# Side-chain swaps in a nanobody against a WYL domain-containing protein

The target is a WYL domain-containing protein from Nocardioides, and the sequence used here may be a single domain of it. The site spans several strands, their connecting loops and a short stretch of helix.

Target sequence: SGALAALREAVETATTVVITYVDNHGTRSDRVVEPVRVEGGQLVARDRRADDTRAYAVHRILDVRPAES

Starting nanobody (VHH): QVQLQESGGGLVQAGGSLRLSCAASGRTFSTYDMGWFRQAPGKEREFVAAIFSEGDYTYDADSVKGRFAISRDNAKNTVYLQMNSLKPEDTAVYYCAATDSDGLLWRPSSYDYWGQGTQVTVSS

The predicted pose of the binder on its target:
């Protein structure tokens, strides 16, 4: 999909992105993350706010865009 | 709060099959991502398979890929692990786990709720 392709590109270029993510409860939020890899249907990324590595289900990502816009 | 109870374990000969079940009670099951883990004596708890709350998104550990299949029935609040072509190396206590938070589904620390486990023993 377009989101997966954008995530893979961000991994390759070490680009920080904003993802629009819908959590398990249906809550939508924007997350500023640095993609590390895509594995097992999850985006593994650093969450800048938490200074921590997190995982996001790729199918729950509604949009991917550059952080600097 | 979710309570989880595994069942379906037992003794089986190598090459055989078993189907494990994990019944959930309490909070709404449909918002939880679910995982199966296993632990053999003297070893760390090992990821086996995970299924997202949306039902058709799954991920299997390489060691079981093609032999085990995770599935879920949200109407029955139940997760299943179909285990085929069993090997003695699959002998372990199998645990069901649940989370509704972000986290690596292959990592035990990502899961908030755990069952008590069911023993699977595969004889040669």
């Amino acid at each position: 999909s377009g989101a997966l392709a954008a995530l893979r590109e961000a991994v390759e270029t070490a680009t920080t992105v904003v993802i629009t993510y819908v959590d398990n409860h249906g809550t939508r939020s924007d997350r500023v993350v640095e993609p590390v890899r895509v594995e097992g249907g999850q985006l593994v990324a650093r969450d800048r706010r938490a200074d921590d590595t997190r995982a996001y289900a790729v199918h729950r990502i509604l949009d991917v865009r550059p952080a600097e816009s | 709060q979710v309570q989880l109870q595994e069942s379906g374990g037992g003794l089986v000969q190598a090459g055989g099959s078993l189907r494990l079940s994990c019944a959930a009670s309490g909070r709404t099951f449909s918002t939880y991502d679910m995982g199966w883990f296993r632990q053999a004596p003297g070893k760390e708890r090992e990821f086996v398979a995970a299924i997202f709350s949306e039902g058709d998104y799954t991920y299997d550990a390489d060691s079981v890929k093609g032999r085990f299949a995770i599935s879920r029935d949200n109407a029955k609040n139940t997760v299943y692990l179909q285990m085929n072509s069993l090997k003695p190396e699959d002998t372990a206590v199998y645990y069901c786990a649940a989370t509704d938070s972000d986290g690596l589904l292959w990592r035990p620390s990502s899961y908030d709720y755990w069952g008590q486990g069911t023993q699977v023993t595969v004889s040669s």

All structures and binding outcomes here are predicted by computation, and none comes from an experiment. Residues are numbered sequentially along each chain, not by an antibody scheme. Each trial makes its swaps in the parent, the best nanobody so far, and is judged against it.

1. Swapping threonine 31 to histidine in CDR1 is predicted to be tolerated, with no clear change. The backbone hydrogen bond to target Asn24 persists, and the new ring packs against and hydrogen-bonds to target His25. These added contacts bring no evident benefit, so threonine stays.

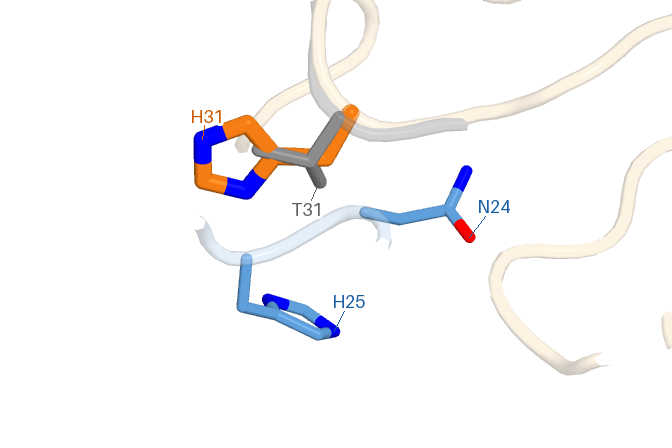
Threonine 31 to histidine, with the old side chain in gray, the new one in orange, and target Asn24 and His25 in blue. Throughout, dashed lines are the polar contacts of just the one model drawn; a bond that most other predictions lack is treated as absent in the text.

2. Together, glutamate 54 to isoleucine in CDR2 and leucine 104 to phenylalanine in CDR3 are predicted to be strongly damaging. The parent's Glu54 hydrogen-bonds to target His59 and forms a salt bridge with target Arg60, while its Leu104 rests on target Val44 and Ala55. The variant cannot be placed reliably. Lost charge, added bulk or both could be responsible, and neither swap is kept.

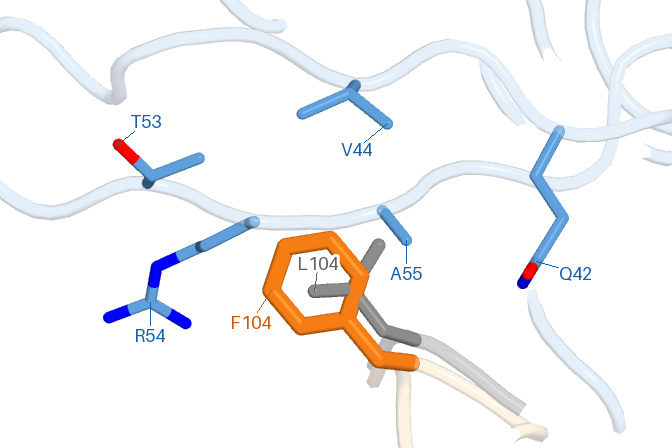
Leucine 104 to phenylalanine, near target Gln42, Val44 and Ala55.

3. Leucine 105 to histidine in CDR3 is computed to be unfavorable. The leucine lies against target Gln42 and hydrogen-bonds to it through the backbone, whereas histidine yields no dependable model of the complex. A polar ring may fit here less well than leucine, which is retained.

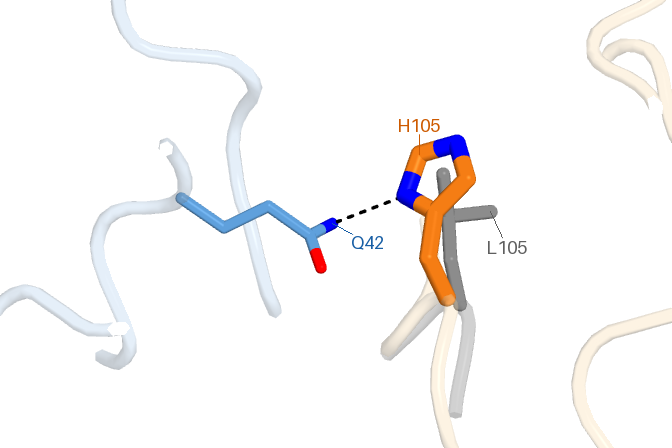
Leucine 105 to histidine, beside target Gln42.

4. Changing aspartate 102 to valine in CDR3 is predicted to be severely damaging. Aspartate forms a salt bridge with target Arg31, and with valine no convincing bound arrangement emerges. A branched hydrocarbon cannot pair with arginine's positive charge, which probably contributes. The parent stands.

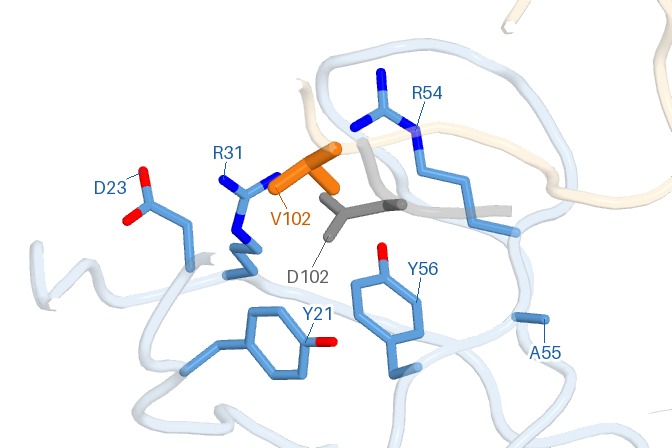
Aspartate 102 to valine, among target Tyr21, Arg31, Ala55 and Tyr56.

5. Aspartate 102 to serine is computed to be unfavorable. The salt bridge to target Arg31 disappears, and serine only grazes target Tyr21, Arg54 and Ala55. A short, neutral hydroxyl group seems a poor substitute for the carboxylate, so the swap is dropped.

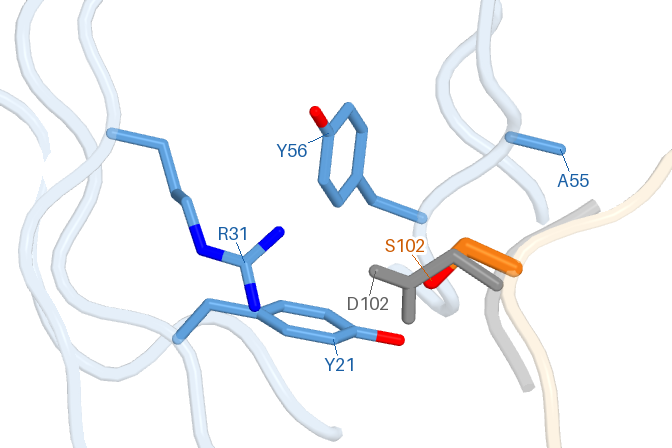
Aspartate 102 to serine, with target Tyr21, Arg31, Ala55 and Tyr56.

6. Combining threonine 31 to isoleucine in CDR1 with glycine 103 to leucine in CDR3 is predicted to be advantageous. The positions keep their backbone hydrogen bonds, to target Asn24 and Gln42 respectively. Nearby, binder Asp102 gains a backbone-to-backbone hydrogen bond with target Ala55, while binder Asp100 stops packing against target His25. Replacing a flexible glycine may settle the loop along the target strand, but neither swap can be credited alone. Both enter the new parent.

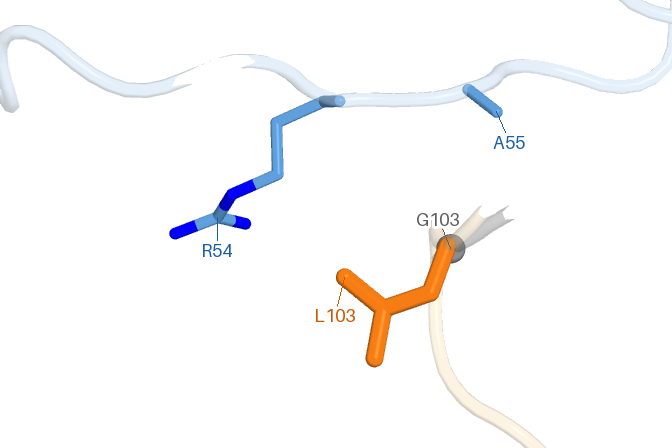
Glycine 103 to leucine, next to target Arg54 and Ala55.

7. In CDR1, aspartate 33 to tyrosine is computed to be highly unfavorable. The aspartate hydrogen-bonds to target Asn24 and pairs with the charge of target Arg60; the variant has no trustworthy placement. A large, neutral ring removes that charge pairing and may also crowd the site. Aspartate remains.

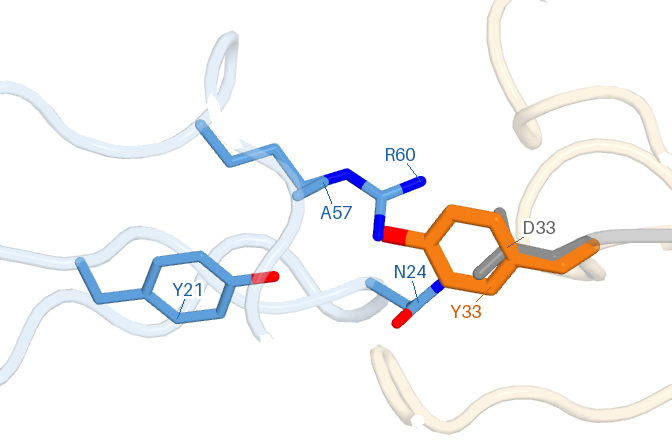
Aspartate 33 to tyrosine, overlaid on the parent's pose, with target Tyr21, Asn24, Ala57 and Arg60.

8. Swapping aspartate 102 to phenylalanine is predicted to be damaging. The backbone bond to target Ala55 and the packing against target Tyr56 survive, and the ring also meets target Tyr21, Asp23, Arg31 and Arg54. Broader packing apparently fails to repay the lost salt bridge, and the parent is unchanged.

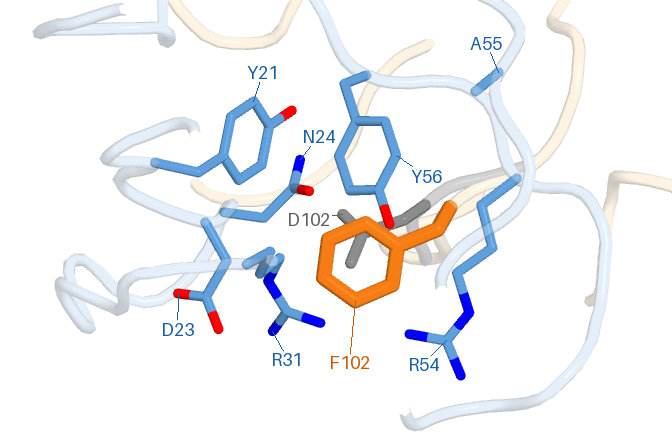
Aspartate 102 to phenylalanine, amid target Tyr21, Asp23, Arg31, Arg54 and Tyr56.

9. Glutamate 54 to aspartate, paired with leucine 105 to histidine, is computed to be very unfavorable. No reliable complex shows what becomes of the glutamate's contacts with target His59 and Arg60, or the leucine's with target Gln42. Histidine alone does less harm in trial 3, hinting that the shorter acid reaches poorly, although the parent there is different. Both swaps are discarded.

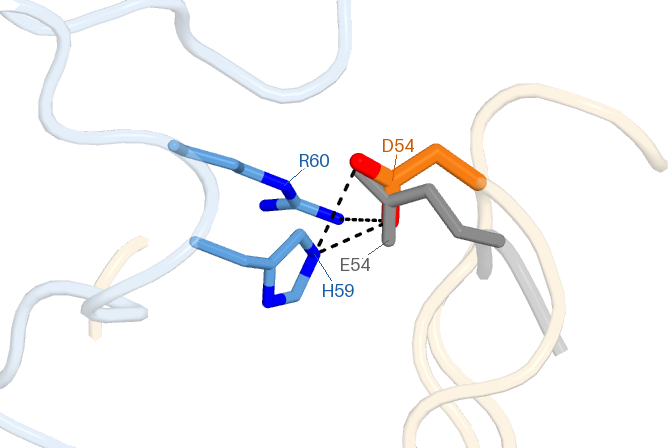
Glutamate 54 to aspartate, beside target His59 and Arg60.

10. Serine 109 to aspartate in CDR3 is predicted to be tolerated, leaving the design about level with its parent. Neither residue makes lasting contact with the target, which may explain the indifference. Serine is kept.

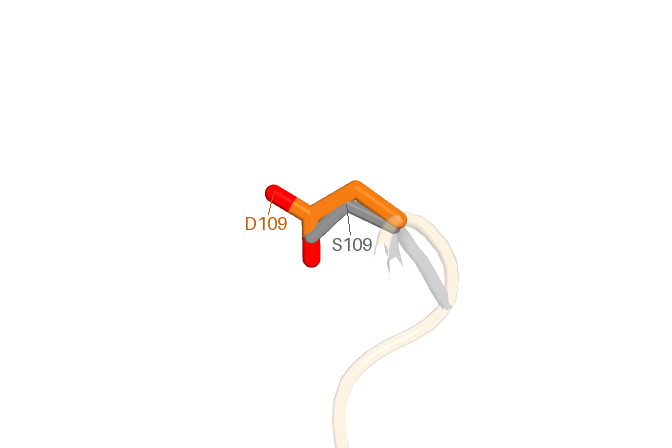
Serine 109 to aspartate, with no target residue near enough to draw.

11. On the current parent, aspartate 102 to serine is predicted to be strongly damaging. Aspartate here engages target Arg31, Ala55 and Tyr56, and the serine variant finds no credible fit. The penalty exceeds that in trial 5, suggesting that a swap's cost depends on the surrounding sequence. It is not adopted.

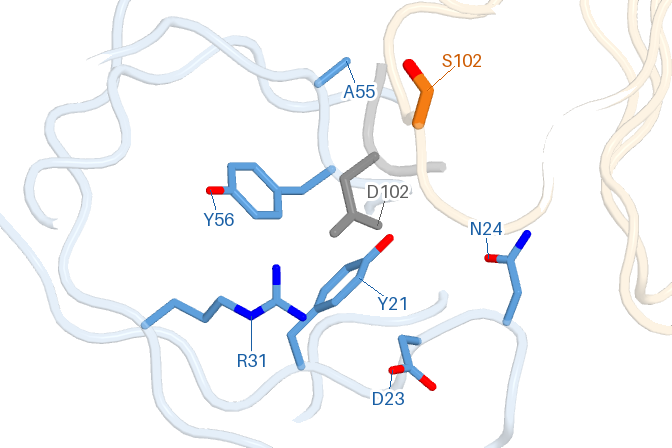
Aspartate 102 to serine, near target Tyr21, Asp23, Arg31 and Tyr56.

12. Changing serine 101 to glutamate in CDR3 is computed to be favorable. Old and new residues alike only brush target Asn24, so the contacts do not explain the gain. Longer-range attraction to the site's arginines is one possibility. Glu101 joins the parent.

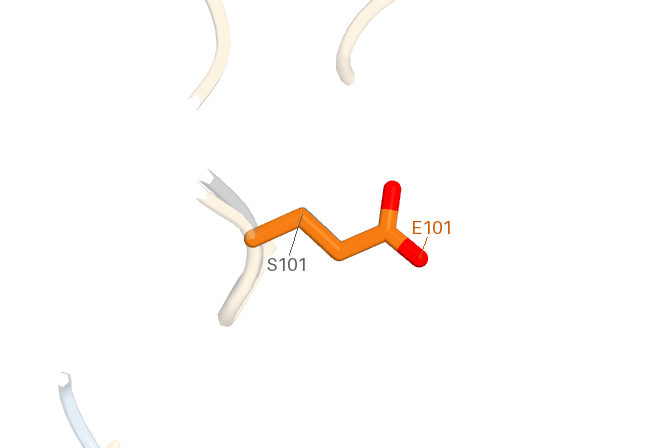
Serine 101 to glutamate, with no target residue within drawing distance.

13. Aspartate 102 to glutamine is predicted to be damaging. Glutamine preserves the backbone bond to target Ala55 and lies against target Tyr21 and Tyr56, but offers target Arg31 a hydrogen bond in place of a salt bridge. The charge itself therefore appears to matter, and aspartate stays.

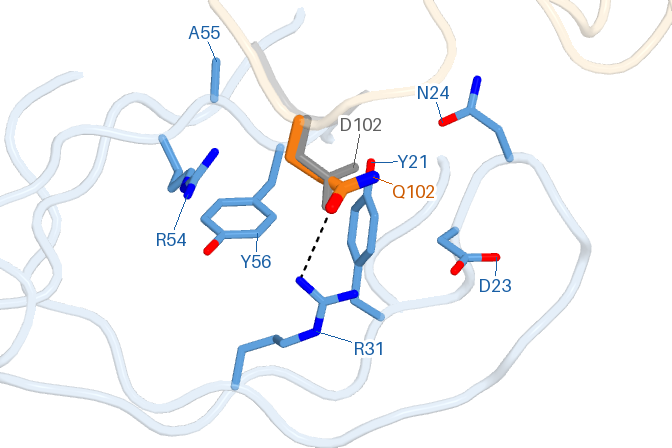
Aspartate 102 to glutamine, with target Tyr21, Arg31, Ala55 and Tyr56.

14. The swap of aspartate 102 to lysine is computed to be highly unfavorable. The complex can no longer be modelled with confidence. A positive side chain would face target Arg31, plausibly turning attraction into repulsion. The variant is set aside.

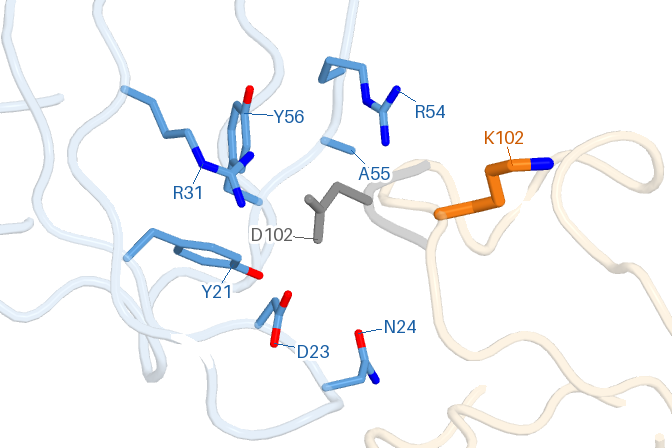
Aspartate 102 to lysine, superposed on the parent's pose, with target Tyr21, Arg31 and Tyr56.

15. Aspartate 102 to glycine is predicted to be severely damaging. No side chain remains to pair with target Arg31 or lean on target Tyr56, and the nanobody's placement becomes uncertain. Extra loop flexibility may add to the cost. The parent carries on.

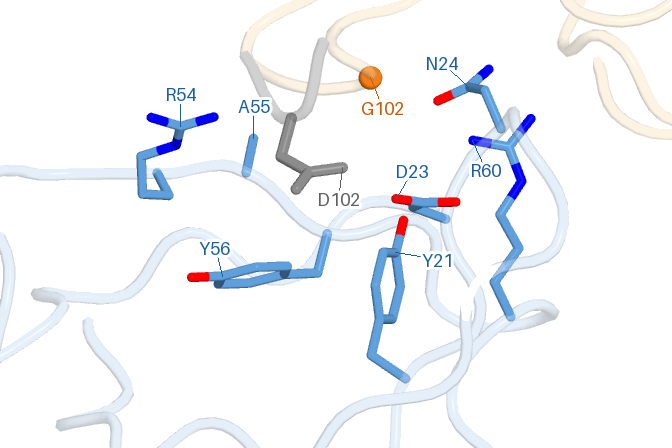
Aspartate 102 to glycine, laid over the parent's pose, with target Tyr21, Ala55 and Tyr56.

16. Repeated in the parent carrying Glu101, serine 109 to aspartate is predicted to be tolerated, with essentially no effect. The position still has no stable partner on the target, so added negative charge does not seem to help everywhere. The swap is left out.

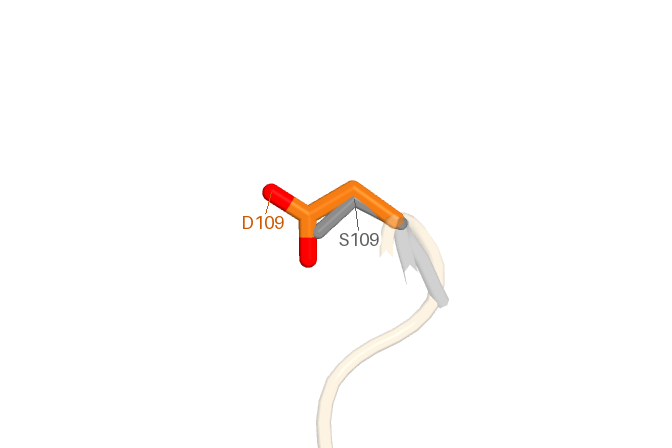
Serine 109 to aspartate, with the target too distant to be drawn.

17. Leucine 104 to proline in CDR3 is predicted to be advantageous. Leucine touches target Val44 and Ala55, whereas proline keeps only the latter contact. Reduced packing does not explain a gain, but proline's ring restricts the backbone and may hold the loop in a suitable shape. This variant becomes the parent.

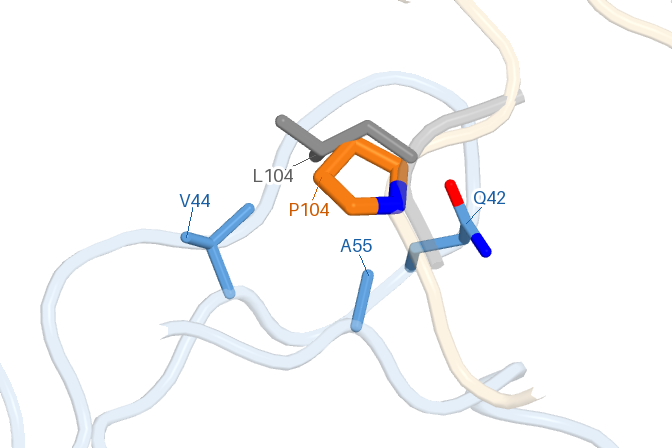
Leucine 104 to proline, near target Gln42, Val44 and Ala55.

18. Swapping tryptophan 106 to arginine in CDR3 is computed to be strongly unfavorable. Tryptophan lies across target Glu39 and Val44, and arginine gives no reliable bound model. Although arginine could in principle pair with that glutamate, the broad aromatic surface seems more valuable. Tryptophan is retained.

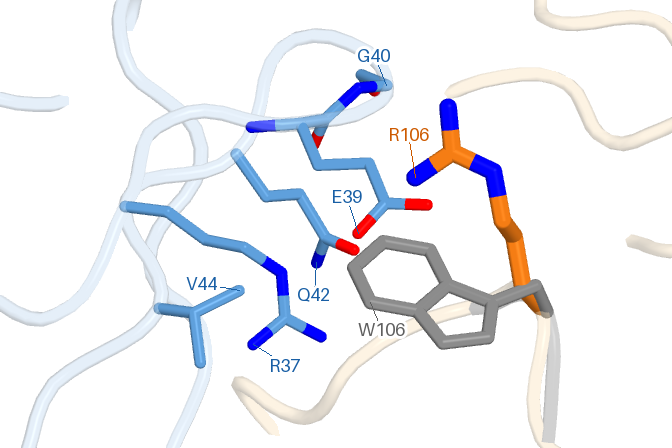
Tryptophan 106 to arginine, overlaid on the parent's pose, with target Arg37, Glu39 and Val44.

The best design overall comes from trial 17. It carries threonine 31 to isoleucine, serine 101 to glutamate, glycine 103 to leucine and leucine 104 to proline. It is computed to be far more favorable than the start, and its interface is modelled with confidence.

Final nanobody: QVQLQESGGGLVQAGGSLRLSCAASGRTFSIYDMGWFRQAPGKEREFVAAIFSEGDYTYDADSVKGRFAISRDNAKNTVYLQMNSLKPEDTAVYYCAATDEDLPLWRPSSYDYWGQGTQVTVSS

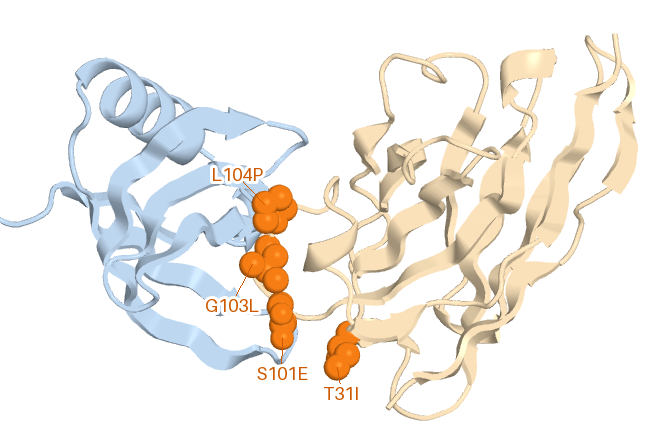
The whole final complex, with the target in pale blue, the nanobody in pale orange and the side chains that differ from the start as orange spheres.

The predictions favor a binder that meets this target's arginines with acids. The clearest case is binder Asp102 opposite target Arg31, where every replacement tried does worse, even those touching more of the target. Binder Asp33 and Glu54 pair with target Arg60, though the case for Glu54 rests on combined swaps.

Aromatic and aliphatic side chains supply the packing: binder Phe52 and Tyr57 against target His59, binder Leu105 against target Gln42, and binder Trp106 across target Glu39 and Val44. The CDR3 backbone hydrogen-bonds to target Gln42 and Ala55. In that loop the predictions favor Glu101, Pro104 and Leu103, the last tested only alongside binder Ile31, and reduced flexibility may be part of the benefit. They argue against removing or reversing the paired negative charges, placing histidine at binder position 105, or trading the tryptophan at 106 for arginine.